# Substitutions in a minibinder against a bacterial EVE domain-containing protein

The target is a bacterial EVE domain-containing protein: MNYWLMKSEPQTYSISDLDRDRTTIWDGVRNYQARNYLRQMQVGDLAFFYHSNATPPGIVGLMRVVTPEVIDPTQFDSSSPYYDPKSDSHSPRWYTVKVEFVKVFPRFISLPTLKQKFSPEELGVVKQGNRLSVMPVTEAIAQRILALAQ

The starting minibinder, 65 residues long: MELRSLSEDEREREEELDYYEFELRRYLWELEKIKENPKNYSKEEIENFFRRFKSFLKAYREFLQ

Modelled complex:
């Protein structure tokens, strides 16, 4: 079982939307390294739900991987912001996962707090200039995040 | 796997171009949503969108030289 951190803009899809829906396909990832991390995920892996483009941004809760290796359907939809005209249904470029809601944390962990508590080497989300919306979190660092969230 | 073999530098450049193309598509899509229903957005949300878009365009221009 591995830990991850996954970013979503709350205006697009928030942890409250996931709580309502119970599960969702984590669509719209268009960074190759983030896509490669999604492809390493396994059933039962845990992910911190991070609200990006918020005031302030930060970790709001936890979700679980329930279906690995899902083809991202938005890559074939020309009306989607995530459409990829180079992708072919016989050889899809974008794979993702289905996740399920686990919990909203009692304590929101803001990005300023994450920067105070973790170095960029410990936690990728605090690294300046990081474009990744999906990144691994070691178990040791995940346990520290969970302690902050109580 | 039928992907063309590329040098590491060529692959990185192609991936960087794809980044700008996907981000531009997303910004243009968001702008269209604001134009269709501006009442659904606060002044602060609109200002934040244009600030992010302006910053993105600066980076894209620098990438293109």

All structures and binding outcomes here are computer predictions from a model's assessment of the interface, not measurements.

## 1. F22H

F22H, in the binder's first helix, is predicted to diminish binding sharply relative to the starting design. The phenylalanine lies against target R30, D84 and W94, whereas the model cannot place the histidine variant reliably. A smaller, more polar ring plausibly gives up packing that this design depends on. The starting sequence remains the template, meaning the best design so far and the basis of the next variant.

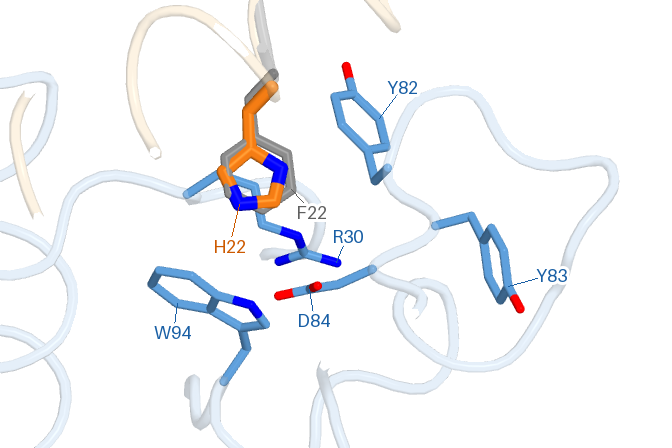
F22H beside target R30, D84 and W94, with the old side chain in gray, the new one in orange and target residues in blue. These views use one predicted model apiece and draw its polar contacts as dashes; the text counts only contacts that most of the models share.

## 2. E15H, D18E and E21D

Together, E15H, D18E and E21D underperform the template in silico. Binder H15 still rests on target Y32. E18 retains the hydrogen bond to that tyrosine and the salt bridges to target K86 and R93, but stops packing against Y32. Shortening binder residue 21 removes a marginal contact with K86.

Elsewhere, binder Y19 gains contact with target N31, while binder R25 leaves target P81. No single substitution can be blamed.

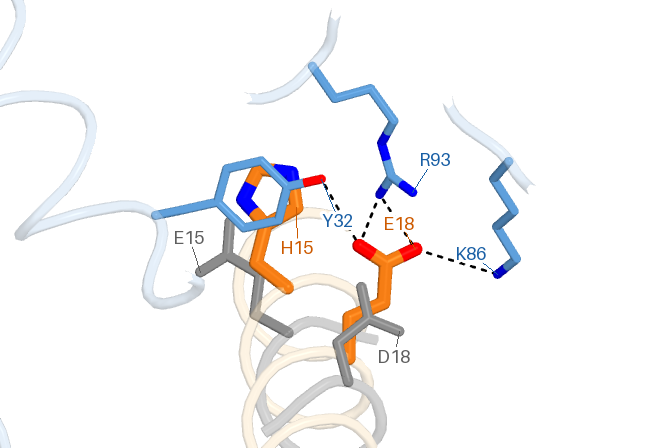
D18E and E15H with target Y32, K86 and R93.

## 3. E16D

With E16D in the first helix, the binder ranks lower. Glutamate forms a salt bridge with target R131, but aspartate, one methylene shorter, only grazes it. Since the charge is unchanged, lost reach is the likely cause. A new salt bridge between binder E21 and target K86 does not make up the difference.

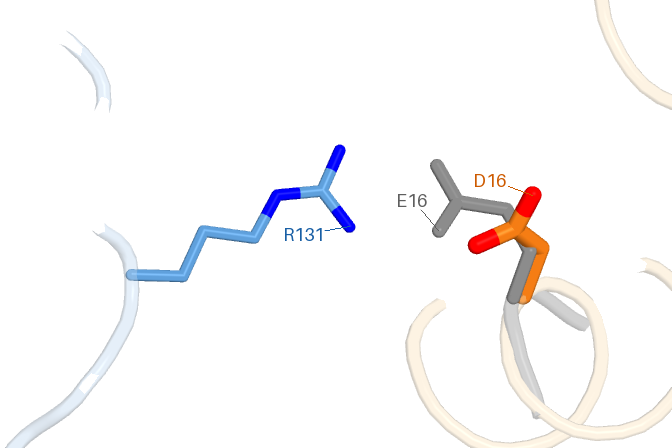
E16D next to target R131.

## 4. D18W

D18W brings a large predicted loss. The binder's aspartate packs against and hydrogen bonds to target Y32 while pairing with target K86 and R93. With tryptophan, no dependable arrangement of the complex emerges. The indole cannot form those salt bridges and may be too bulky for the site.

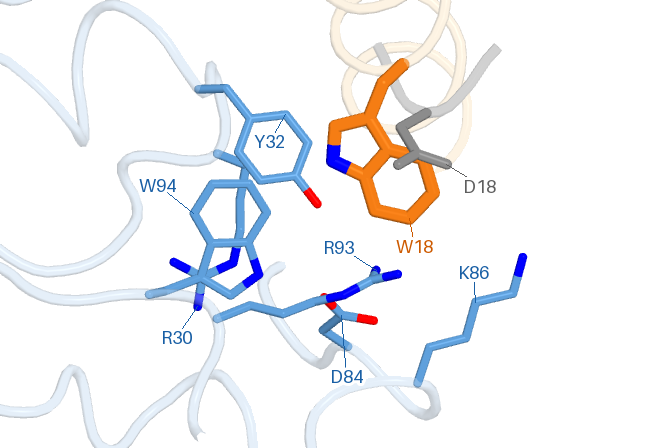
D18W among target Y32, K86, R93 and W94.

## 5. E15Y, E16L and D18K

A variant carrying E15Y, E16L and D18K is far less likely to bind, by the model, which finds no convincing placement for it. In the template, E15 leans on target Y32, E16 pairs with target R131, and D18 pairs with target K86 and R93. Removing these acids and putting a lysine opposite basic residues probably spoils the charge match, though the individual effects cannot be separated.

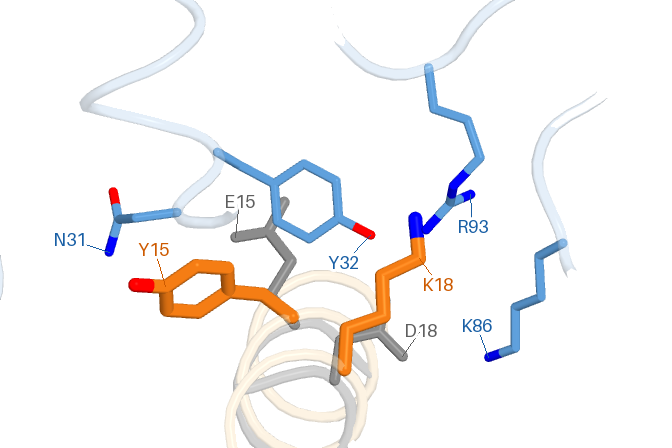
E15Y and D18K laid onto the template's pose, near target N31, Y32, K86 and R93.

## 6. F22Q

F22Q ranks far below the template. Flexible, polar glutamine replaces the ring that sat against target R30, D84 and W94, and the binder's position becomes uncertain. Taken with F22H, this suggests that the starting design relies heavily on a flat, hydrophobic side chain here.

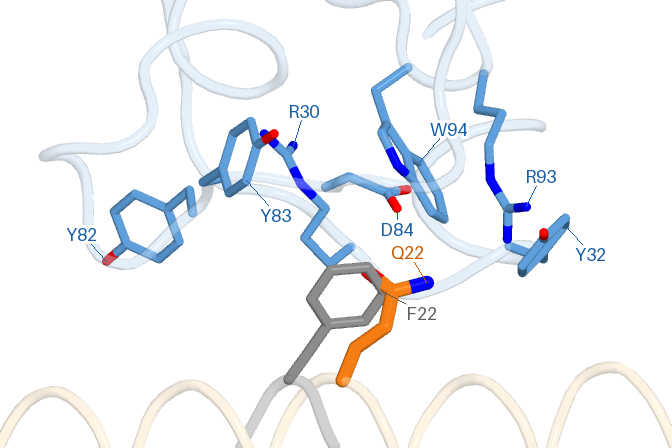
F22Q with surrounding target residues, including R30, D84 and W94.

## 7. Y19N

Y19N is predicted to boost binding. The tyrosine leaned on target R131, while the smaller asparagine sits against target N31 and hydrogen bonds to the backbone of target Y32. A short side chain bonded to backbone allows little play, which may help fix the first helix in place.

Target R131 also changes partners, trading its salt bridge with binder E16 for one with E23 and gaining contact with F56 on the binder's second helix. Binder D18 loses its bridge to target K86, and binder R25 comes off target P81. The benefit could stem from the new hydrogen bond, this rearrangement or both. The Y19N variant becomes the template.

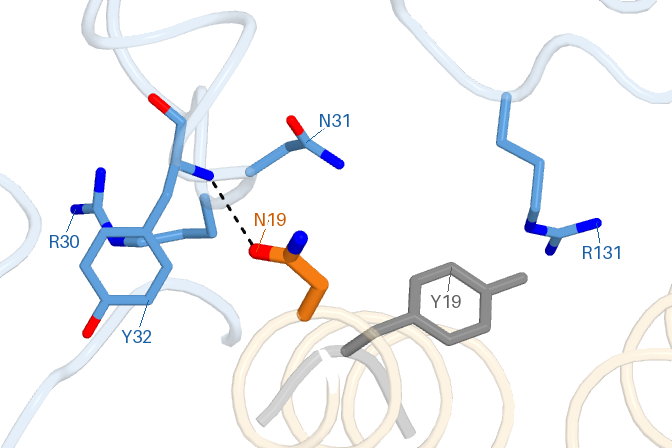
Y19N with target R30, N31, Y32 and R131.

## 8. F22H with N19 present

Repeated on the new template, F22H leaves predicted binding about unchanged. Histidine now contacts target R30, D84 and W94 just as phenylalanine does. Only Y19N distinguishes this from variant 1, so the interface built around binder N19 appears steady enough to accept a more polar ring. Tolerance at one position can thus depend on another. The template keeps F22.

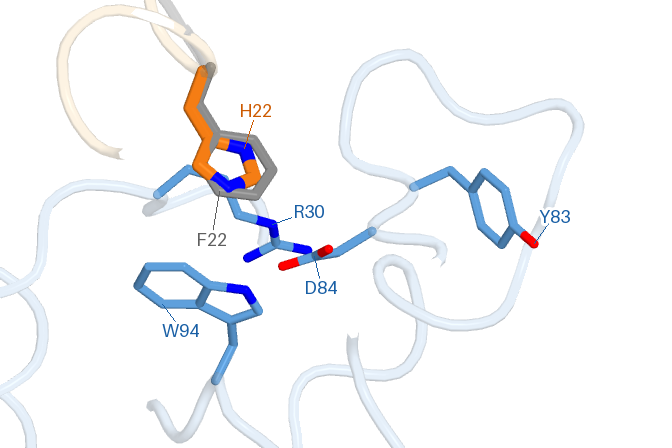
F22H near target R30, Y83, D84 and W94.

## 9. E23S

The outcome for E23S is a predicted loss. The binder's glutamate formed a salt bridge with target R131, and the short, neutral serine makes no lasting contact with the target. As with E16D earlier, the result suggests that R131 is best met by an acid long enough to reach it.

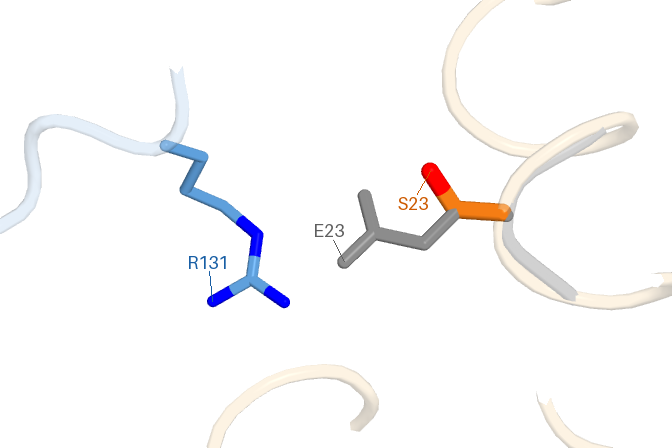
E23S opposite target R131.

## 10. R25Q, W29Y and E30F

Combining R25Q, W29Y and E30F makes the binder underperform badly in silico. On the template's first helix, R25 hydrogen bonds to the backbone of target Y83, W29 covers target P81, and E30 sits near the like-charged target E9.

Removing that repulsion might seem helpful, but the variant has no trustworthy modelled pose. Poorer packing on the proline or a badly accommodated phenylalanine could contribute, although neither is tested alone.

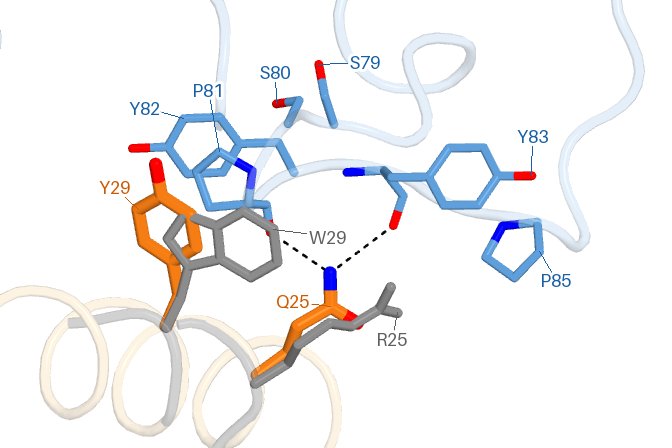
R25Q and W29Y along the target loop containing P81, Y82 and Y83.

## 11. N19L

Predicted binding falls steeply with N19L. Leucine touches target N31 and Y32, but its hydrocarbon side chain cannot make asparagine's hydrogen bond to the Y32 backbone. On the binder's second helix, N48 and R52 also lose their hydrogen bonds to target N53.

Binder D18 regains target K86 and binder E30 moves clear of target E9, without rescuing the variant. Because leucine and asparagine are similar in size, the amide's hydrogen bonding seems to be what matters.

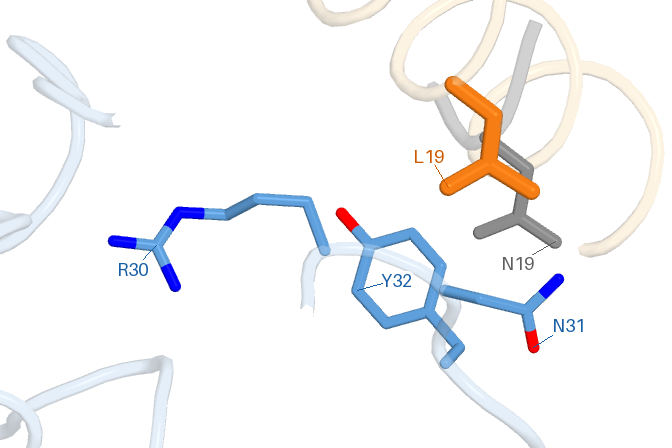
N19L beside target R30, N31 and Y32.

## 12. D18V, R26K and R52L

The variant with D18V, R26K and R52L ranks about level with the template. Valine gives up the hydrogen bond to target Y32 and the salt bridge to target R93, but nestles against Y32 and target W94. Binder K26 preserves the salt bridge to target E9, while L52 lets go of target N53.

Binder N19 adds a hydrogen bond to target Q33, and binder N48 and F56 lose target N53 and R131, respectively. Gains and losses may cancel. An acid at binder position 18 is evidently dispensable in this combination, which is not carried forward.

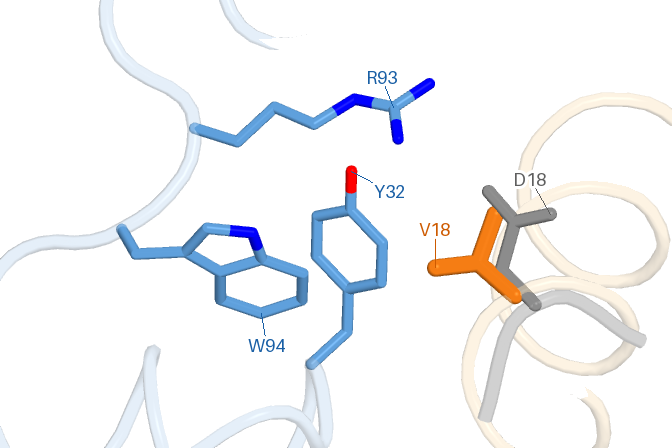
D18V with target Y32, R93 and W94.

## 13. E15D

E15D makes no appreciable difference in silico. Either acid rests against target Y32, and binder N19 again picks up a hydrogen bond to target Q33. Length probably matters less for this packing contact than it did for the salt bridge from binder E16. The template retains E15.

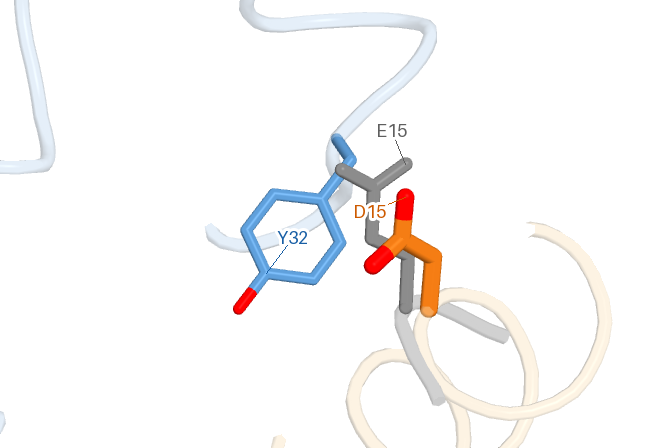
E15D alongside target Y32.

## 14. N19Y, R25Q and R52G

By the model, N19Y, R25Q and R52G together make binding much less likely. The restored tyrosine returns to target R131 and gives up the bond to the target's Y32 backbone, while binder E23 and F56 both lose R131. Neither G52 nor N48 on the binder now bonds to target N53.

Binder Q25 stays well engaged, touching target P81 and hydrogen bonding to the backbone of both P81 and Y83, and binder D18 recovers target K86. The contacts therefore point toward binder positions 19 and 52, without isolating either.

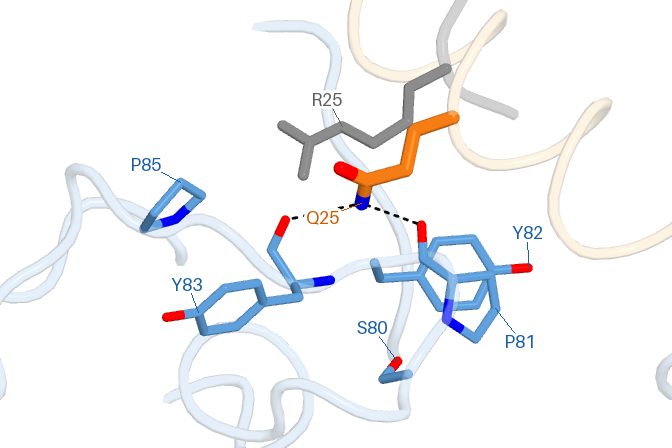
R25Q near target S80, P81, Y82, Y83 and P85.

## 15. E15Q, N19Y and F56L

A large predicted loss follows from E15Q, N19Y and F56L. Binder Q15 keeps its contact with target Y32, but Y19 again abandons target N31 and Y32 for R131, and L56 no longer holds a contact with that arginine. The links from binder E23 to R131 and from binder N48 to target N53 disappear.

Salt bridges form from binder E16 to target R131 and from binder D18 and E21 to target K86, and the repulsion at target E9 eases. These apparently cannot replace the arrangement that comes with N19, though the other substitutions may share the blame.

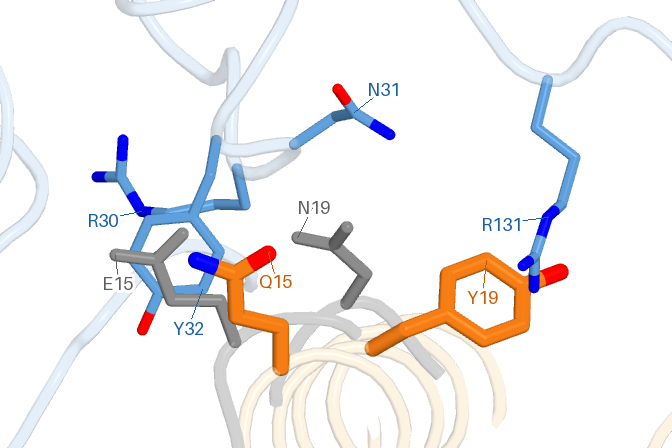
N19Y and E15Q with target R30, N31, Y32 and R131.

## 16. L3F, D18E and F56M

With L3F, D18E and F56M, the binder outperforms the template in silico. Binder residue 3 lies in a loop and has no persistent target contact before or after. E18 maintains the packing and hydrogen bond with target Y32 and the salt bridge to target R93, and M56 takes over phenylalanine's contact with target R131.

These unchanged partners do not explain the gain. The more flexible glutamate and methionine might fit more comfortably, but D18E was also part of the lower-ranking variant 2, so it cannot be called helpful in itself. All three substitutions are kept.

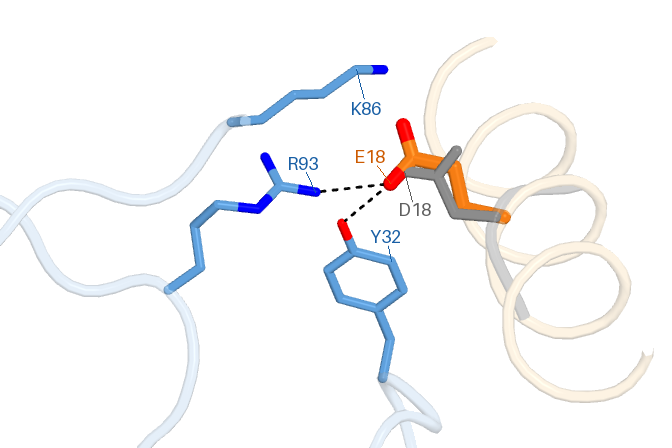
D18E with target Y32, K86 and R93.

## What the predictions favor for this target

The best design is variant 16, which carries L3F, D18E, Y19N and F56M, has a confidently modelled interface and ranks far above the start.

Its sequence: MEFRSLSEDEREREEELENYEFELRRYLWELEKIKENPKNYSKEEIENFFRRFKSMLKAYREFLQ

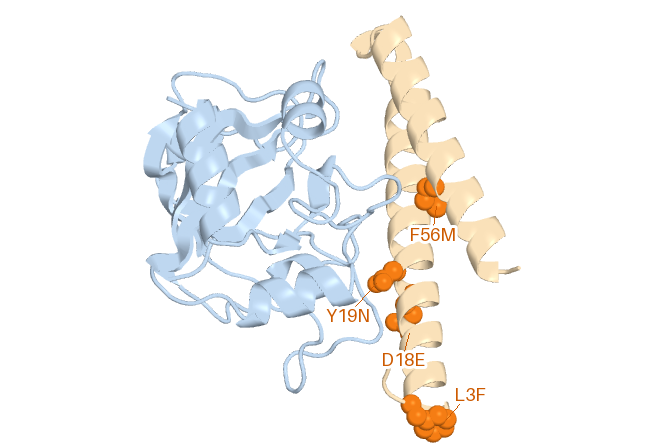
The whole final complex, with the target in pale blue, the binder in pale orange and side chains that differ from the start as orange spheres.

The clearest preference is for asparagine at binder position 19, against target N31 and bonded to the Y32 backbone. With it in place, the predictions favor meeting target R131 with a glutamate at binder position 23 and a methionine or phenylalanine at 56. Binder position 22 suits a flat ring against target R30, D84 and W94. Phenylalanine is the safer choice, since histidine is tolerated only alongside N19. At binder position 18, either acid engages target Y32 and R93, and valine is accepted in one combination.

Around these positions, the best design places E15 on target Y32, R25 at the backbone of target Y83, R26 on target Y82 and W29 on target P81. Its N48 and R52 hydrogen bond to target N53, and R52 also pairs with target E9. Most of these were never changed alone, so their individual importance is less certain.

The predictions argue against leucine or tyrosine at binder position 19, glutamine at 22, tryptophan at 18, and shortening or removing the acid that pairs with target R131. They also disfavor replacing the binder's acids at 15, 16 and 18 all at once with hydrophobic and basic residues.